The target was a DUF6916 domain-containing protein from unclassified Acidobacteriota, or possibly one domain of it.

Target sequence: MTHAALTENLNTKFVIRYGDADALELELTEISKPTVTRRQEFFSIIFRGPRDRFLPQGTYHMEHDKLGQFDLFLVPVEQDQNSYYYQAVFNRLYPSPPDDAARATEQN

Starting nanobody, numbered sequentially along the chain: DVQLQESGGGLVQAGGSLRLSCAASGSIFPFNTVGWWRQAPGKEREFVARILDGEITRLADSVKGRFTISIDSAENTLALQMNRLKPEDTAVYYCFAVSLTSYWGQGTQVTVSS

Folding the sequences together gives this model.
């Protein structure tokens, strides 16, 4: 999932499913400018969620009408009277070189 | 491994000011979100202020107009300037920083006497 794809879907709703039929809507409200290096793209996004359901830090399965399904690590970073706010960080590695020797590259 | 250390807490009379600082092992600027939360006795931890990517600032409604959050690039620290303090501001103040995961300081006590 790319910075461009997320930017096109700013202010849209993402759904977290909890095993059962329970669902929680979050809204994508902020996207930071990407930091691009020779080997990676790095940016953060902020979701807004309802005040009546707090999400502790952790990995959540999320669904979006256009972007599909994915897992995101969410961290609470802000709250107000009506909302909790959560950060997800994207650290995309550029394609690995063809040589796969001994460079243990970890993806995020 | 990241360690955060708060300083600048203390006892102050209502209407007074304090400036909190937070230093990280390494640079405070590389975090995606840095900020402050507080916890009063018997209450849940409460959001105070944060900066996203060194640029986008948010403050809790209860502190808007009185508190200012900033990054001091010369000292490589996160700061919270607290003006016109009220007894309701009495709490332990925690620095937090987020990159791939969250990091928290041990807290610094702020006590505002009436």
């Amino acid at each position: 999932m790319t910075h461009a794809a997320l930017t096109e879907n700013l202010n849209t709703k993402f759904v977290i499913r909890y095993g059962d039929a329970d669902a929680l809507e979050l809204e994508l409200t902020e996207i930071s400018k990407p930091t691009v290096t020779r080997r990676q793209e790095f940016f953060s996004i902020i979701f807004r969620g309802p005040r009546d359901r707090f999400l502790p830090q952790g990995t959540y399965h999320m669904e979006h009408d256009k972007l599909g399904q994915f897992d995101l690590f969410l961290v609470p970073v802000e709250q107000d009277q009506n909302s909790y706010y959560y950060q997800a960080v994207f650290n995309r590695l550029y394609p690995s070189p063809p040589d796969d020797a001994a460079r243990a590259t970890e993806q995020n | 491994d990241v360690q955060l250390q708060e300083s600048g807490g203390g006892l102050v009379q209502a209407g007074g000011s304090l400036r909190l600082s937070c230093a990280a092992s390494g640079s405070i600027f590389p975090f995606n979100t840095v900020g402050w939360w507080r916890q009063a006795p018997g209450k849940e931890r409460e959001f105070v202020a944060r900066i996203l990517d060194g640029e986008i600032t948010r403050l809790a409604d209860s502190v808007k107009g009185r508190f200012t959050i900033s990054i001091d690039s010369a000292e490589n620290t996160l700061a919270l300037q607290m003006n016109r303090l009220k007894p309701e501001d009495t709490a332990v103040y925690y620095c937090f920083a987020v990159s791939l995961t969250s990091y928290w300081g041990q807290g610094t006590q702020v006590t505002v006497s009436s």

All structures and changes in binding described here were computed predictions, and none was checked by experiment.

## Design 1: position 52

Changing L to T at position 52, in the binder's CDR2, was predicted to boost binding. The leucine had touched the target's E30 and I46. Threonine kept only the I46 contact, while the binder's R50 gained one with target V77. A smaller, more polar residue may have suited a spot beside the charged E30. This design became the parent, the best so far and the basis for further substitutions.

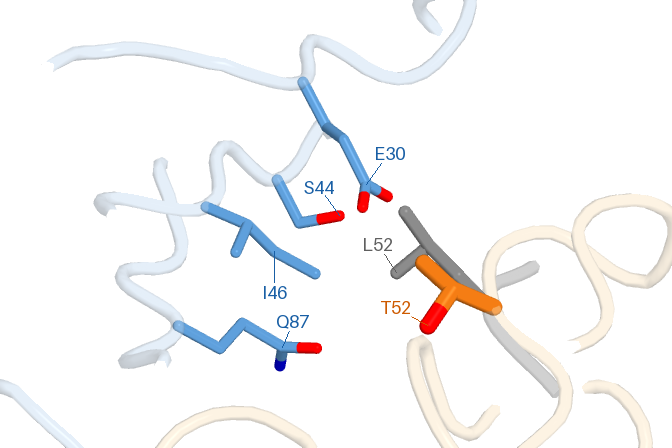
L to T at position 52 near target E30, S44, I46 and Q87, with the old side chain in gray, the new one in orange and target residues in blue. In every panel, a dashed line is a polar contact in that particular model; a bond that most other predictions lack is treated as absent in the text.

## Design 2: position 99

With S to T at position 99, in CDR3, predicted binding stayed about the same. Both residues hydrogen-bonded to target Q87 through their own backbone, so the extra methyl group probably mattered little. The binder's V98 lost touch with target V77 at no evident cost. The parent was kept.

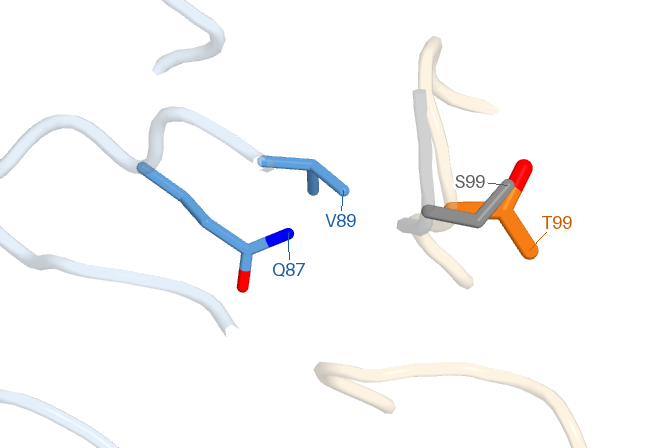
S to T at position 99, with target Q87 and V89.

## Design 3: position 100

The modelled interaction got stronger with L to Y at position 100, in CDR3. Leucine had rested against target V89, whereas tyrosine lay against F73. Aromatic rings offer each other broad nonpolar surfaces, which may have made this the better pairing. Y100 joined T52 in the new parent.

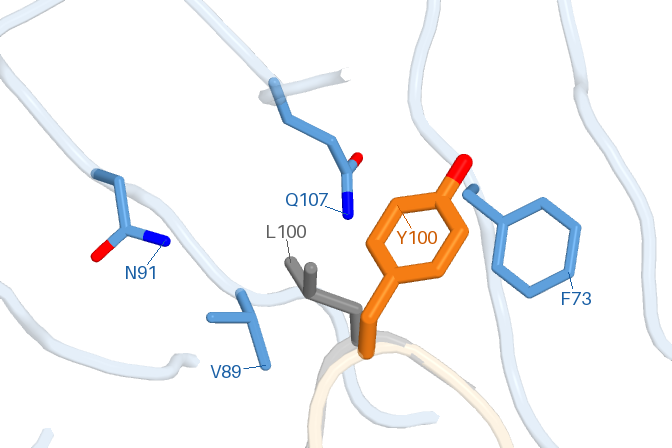
L to Y at position 100, with target F73, V89, N91 and Q107.

## Design 4: position 32

Substituting N to S at position 32, in CDR1, left the prediction essentially level. Asparagine had contacted target F42, S44 and V89. The shorter serine kept F42 and formed a hydrogen bond to Q87, while the binder's S99 lost its own bond to that glutamine. Gains and losses apparently balanced in this setting, and the parent stayed.

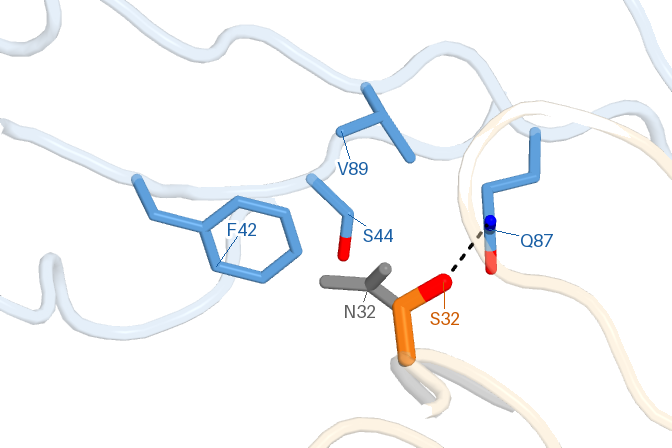
N to S at position 32, with target F42, S44, Q87 and V89.

## Design 5: position 53

A design with D to S at position 53, in CDR2, was predicted to bind about as well as the parent. Aspartate had touched the target's loop at S32 and hydrogen-bonded to the backbone of K33. Serine bonded instead to strand residue S44, and the binder's N32 gained hydrogen bonds to target S44 and Q87. One polar network seemed to stand in for another, and the substitution was not retained.

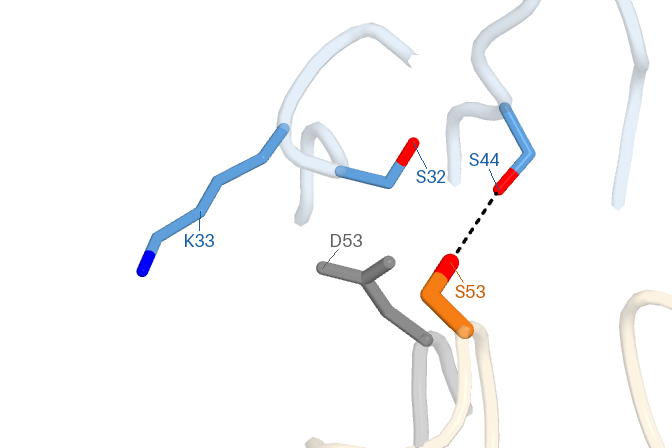
D to S at position 53, with target S32, K33 and S44.

## Design 6: positions 32 and 50

Combining N to T at position 32 with R to H at position 50 put the design far behind in the prediction. Threonine preserved the asparagine's contacts and added a hydrogen bond to target Q87. In CDR2, arginine had formed salt bridges with target E30 and E78, but the shorter, mostly uncharged histidine reached only E78, with a hydrogen bond. The lost charge pairing was the likelier cause, although neither substitution was tested alone. Both were dropped.

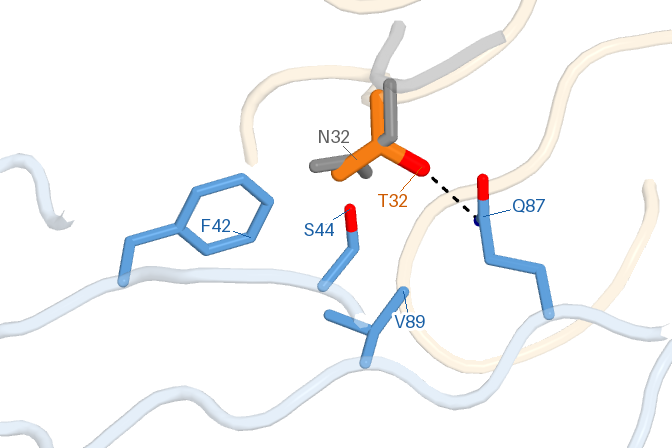
N to T at position 32, with target F42, S44, Q87 and V89.

## Design 7: positions 50 and 102

With R to L at position 50 and S to Q at position 102, the binder was predicted to bind far more weakly. The complex could not be modelled reliably, so the new contacts were unknown. Leucine could not have replaced arginine's salt bridges, but disturbing the hydrogen bonds from S102, in CDR3, to target Q57 may also have contributed. The parent stood.

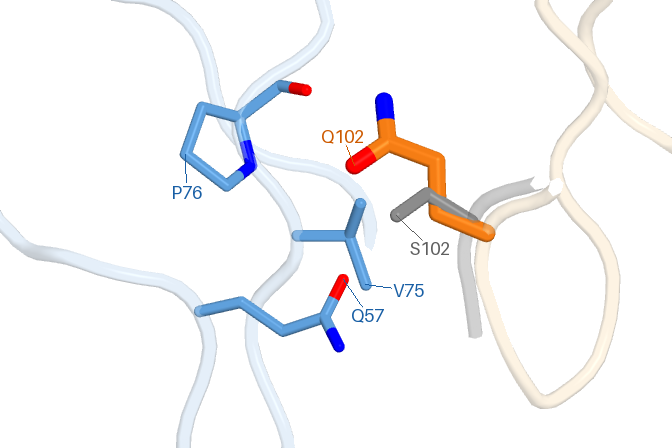
S to Q at position 102, laid onto the parent's pose, with target Q57, V75 and P76.

## Design 8: position 101

The substitution T to I at position 101, in CDR3, was predicted to diminish binding. Threonine had hydrogen-bonded to Q57 in a target loop. Isoleucine lay against Q57 and F73 but had no hydroxyl to offer. The added nonpolar contact apparently did not repay the lost bond, and threonine remained.

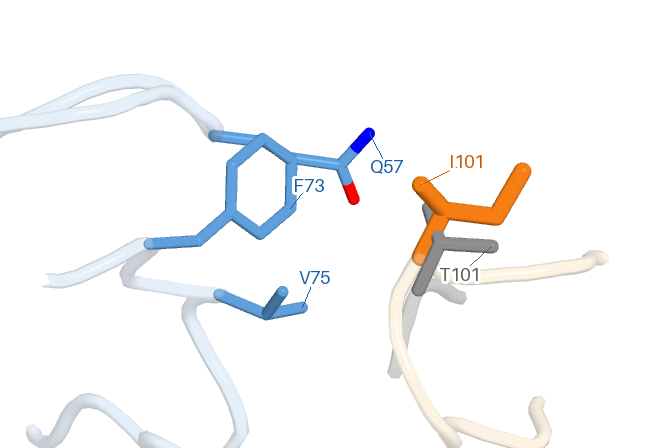
T to I at position 101, with target Q57, F73 and V75.

## Design 9: positions 50 and 56

The modelled interaction became much weaker with R to W at position 50 and I to Q at position 56, both in CDR2. No dependable binding arrangement emerged. I56 had only grazed target E30, whereas R50 had paired with both E30 and E78. A bulky, neutral ring between those acids was therefore the more plausible culprit, though the effects could not be separated. Neither substitution was kept.

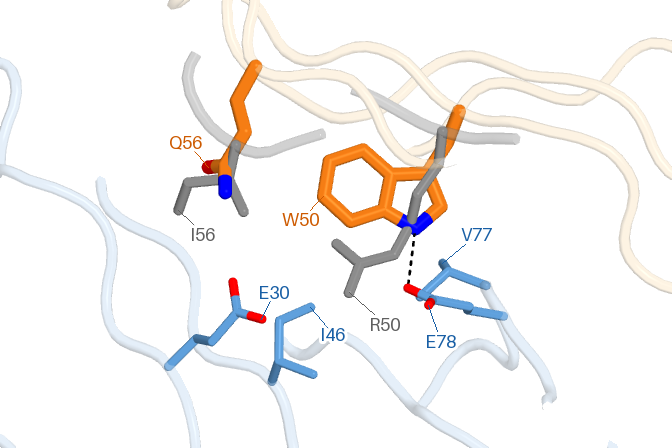
R to W at position 50 and I to Q at position 56, with target E30, I46, V77 and E78.

## Design 10: position 98

A design carrying V to L at position 98, in CDR3, was predicted to bind far worse. Valine had sat against target V75 and V77, while leucine met V75 and Q87. The binder also lost the backbone hydrogen bond from S99 to target Q87 and the contact of Y100 with target F73. The longer side chain may have nudged its CDR3 neighbours out of place, and it was discarded.

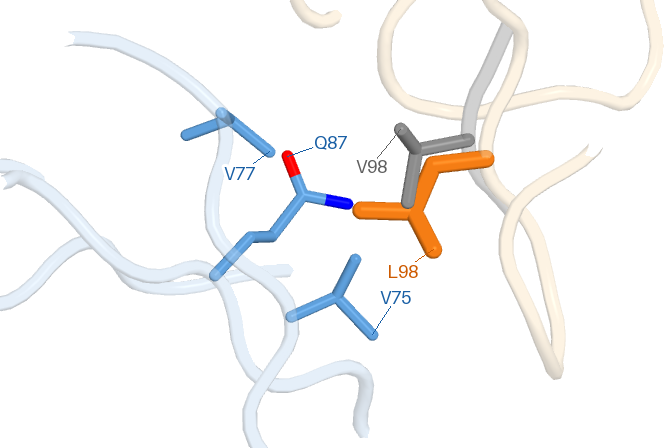
V to L at position 98, with target V75, V77 and Q87.

## Design 11: positions 50 and 101

Pairing R to I at position 50 with T to N at position 101 was predicted to diminish binding sharply. The binder's placement was too uncertain to reveal new contacts. Isoleucine removed the charge facing target E30 and E78, and asparagine altered the hydrogen-bonding partner of target Q57. Either could have hurt, although every design lacking R50 had fallen far behind. The parent was unchanged.

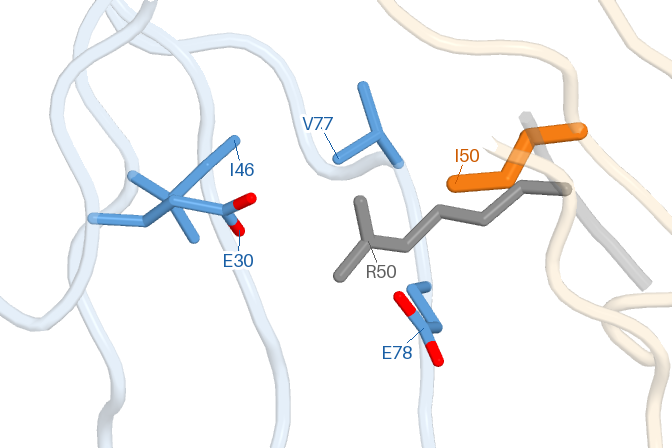
R to I at position 50, with target E30, I46, V77 and E78.

## Design 12: position 33

After T to R at position 33, in CDR1, the design came out far behind in the prediction. Threonine had both touched target V77 and hydrogen-bonded to Q87, a dual role suited to a side chain with a methyl and a hydroxyl. Arginine gave no trustworthy model of the complex, perhaps because it was too long and highly charged for this spot. T33 stayed.

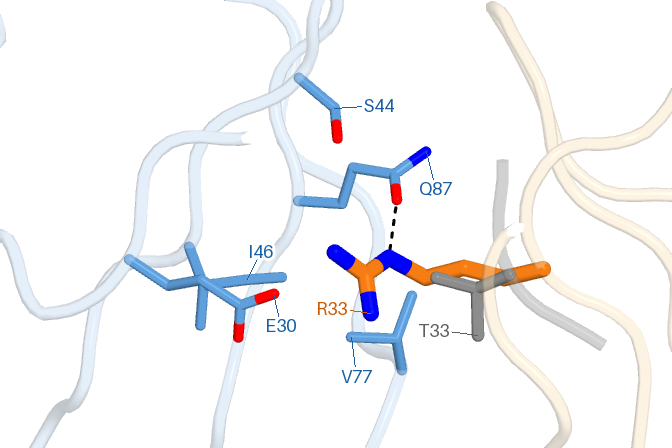
T to R at position 33, with target E30, S44, I46, V77 and Q87.

## Design 13: positions 56 and 102

With I to L at position 56 and S to Y at position 102, the binder was predicted to bind more tightly. Where isoleucine had just brushed target E30, leucine lay along E30, I31 and S32. Tyrosine gave up serine's hydrogen bonds to target Q57, but spread over Q57, V75 and P76 and bonded to the P76 backbone. The binder's D53 also gained hydrogen bonds to target S32 and the S44 backbone. Broader surface coverage probably helped, though neither substitution could be credited alone. Both passed into the new parent.

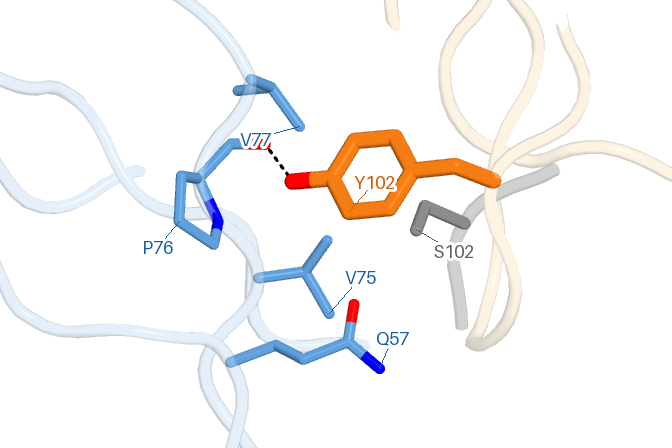
S to Y at position 102, with target Q57, V75, P76 and V77.

## Design 14: position 55

Changing E to T at position 55, in CDR2, made the modelled interaction far weaker. Glutamate had lain against the target loop at S32 and K33 and hydrogen-bonded to the K33 backbone. Threonine, shorter and uncharged, hardly reached either residue, which suggested that length or charge mattered here. The binder's Y100 also lost its contact with target F73. The substitution was set aside.

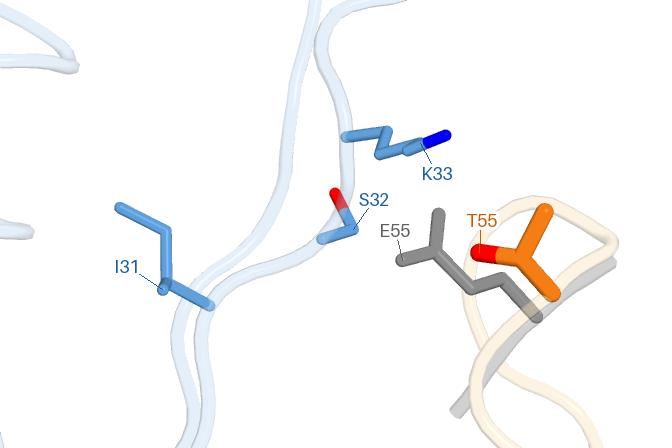
E to T at position 55, with target I31, S32 and K33.

## Design 15: position 53

The substitution D to N at position 53 was predicted to make binding much worse. In this parent, aspartate hydrogen-bonded to target S32 and to the side chain and backbone of S44, and it touched F42. Asparagine kept S32 but lost S44 and F42, bonding instead to the K33 backbone, which the binder's E55 no longer held. Serine had been tolerated in an earlier parent while bonding to S44, so that bond may have mattered more than the charge. D53 was retained.

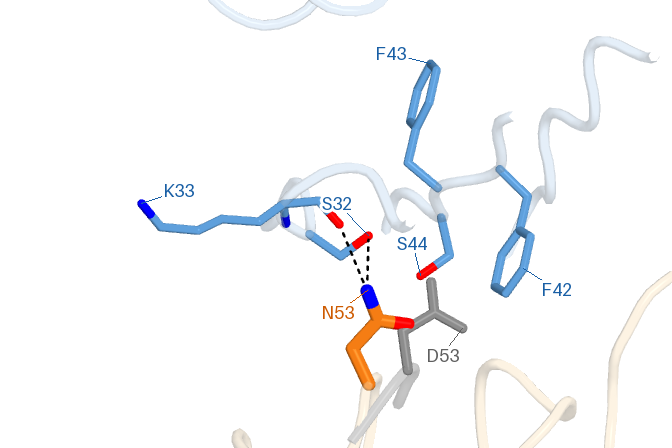
D to N at position 53, with target S32, K33, F42, F43 and S44.

## Design 16: position 32

Made in the current parent, N to S at position 32 was predicted to bind far more weakly. Asparagine had rested against target V89, while serine only skimmed S44, Q87 and V89. The binder shifted on the target, with its R50 leaving target I46 and its D53 leaving target S32. The same substitution had been neutral in design 4, so its effect apparently depended on the residues since introduced at 56 and 102. It was not adopted.

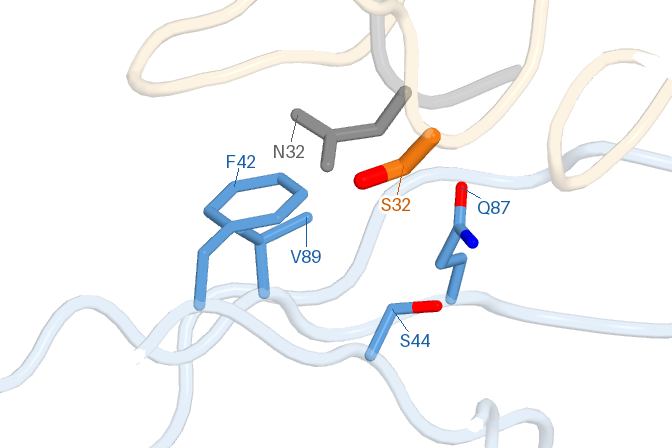
N to S at position 32, with target F42, S44, Q87 and V89.

## Design 17: positions 53 and 55

Together, D to N at position 53 and E to D at position 55 came out far behind in the prediction. Asparagine touched target S44 but again lacked the hydrogen bonds to it. The shorter acid at 55 kept its bond to the target's K33 backbone but lay against only S32. Since N53 alone had already caused a large predicted loss, the effect of D55 remained unclear. Neither was carried forward.

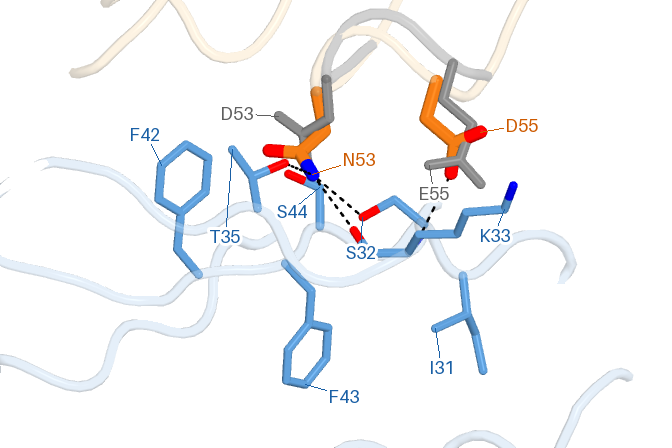
D to N at position 53 and E to D at position 55, with target I31, S32, K33, T35, F42, F43 and S44.

## What the predictions favored

Design 13 was the best overall and was predicted to bind far better than the starting nanobody. It carried L to T at position 52, I to L at position 56, L to Y at position 100 and S to Y at position 102.

Final sequence: DVQLQESGGGLVQAGGSLRLSCAASGSIFPFNTVGWWRQAPGKEREFVARITDGELTRLADSVKGRFTISIDSAENTLALQMNRLKPEDTAVYYCFAVSYTYYWGQGTQVTVSS

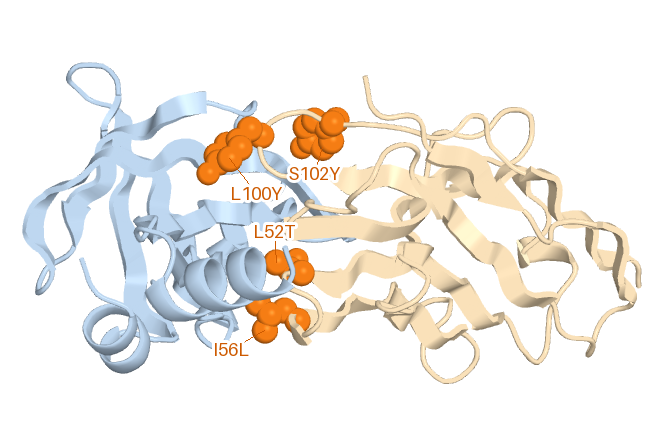
The whole final complex, with the target in pale blue, the binder in pale orange and side chains that differ from the start as orange spheres.

The predictions favored long, positive side chains facing the target's acids, with the binder's R50 spanning E30 and E78 and its R58 pairing with E78 and D80. Nearby, they favored a small T52, an acidic D53 bonding to target S32 and S44, and an E55 that reached the K33 loop.

On the target's nonpolar strand surface, compact binder residues fared best at two positions: T33 beside V77 and Q87, and V98 beside V75. The binder's N32 met target V89, and position 99 bonded to Q87 through its backbone with either serine or threonine. Larger rings suited binder position 100, against F73, and probably 102, against Q57, V75 and P76, although Y102 was tested only together with L56.

The predictions argued against enlarging T33 or V98, putting isoleucine at 101, threonine at 55 or asparagine at 53, and shortening N32 in the final design. They also disfavored every design that replaced R50, though each carried a second substitution.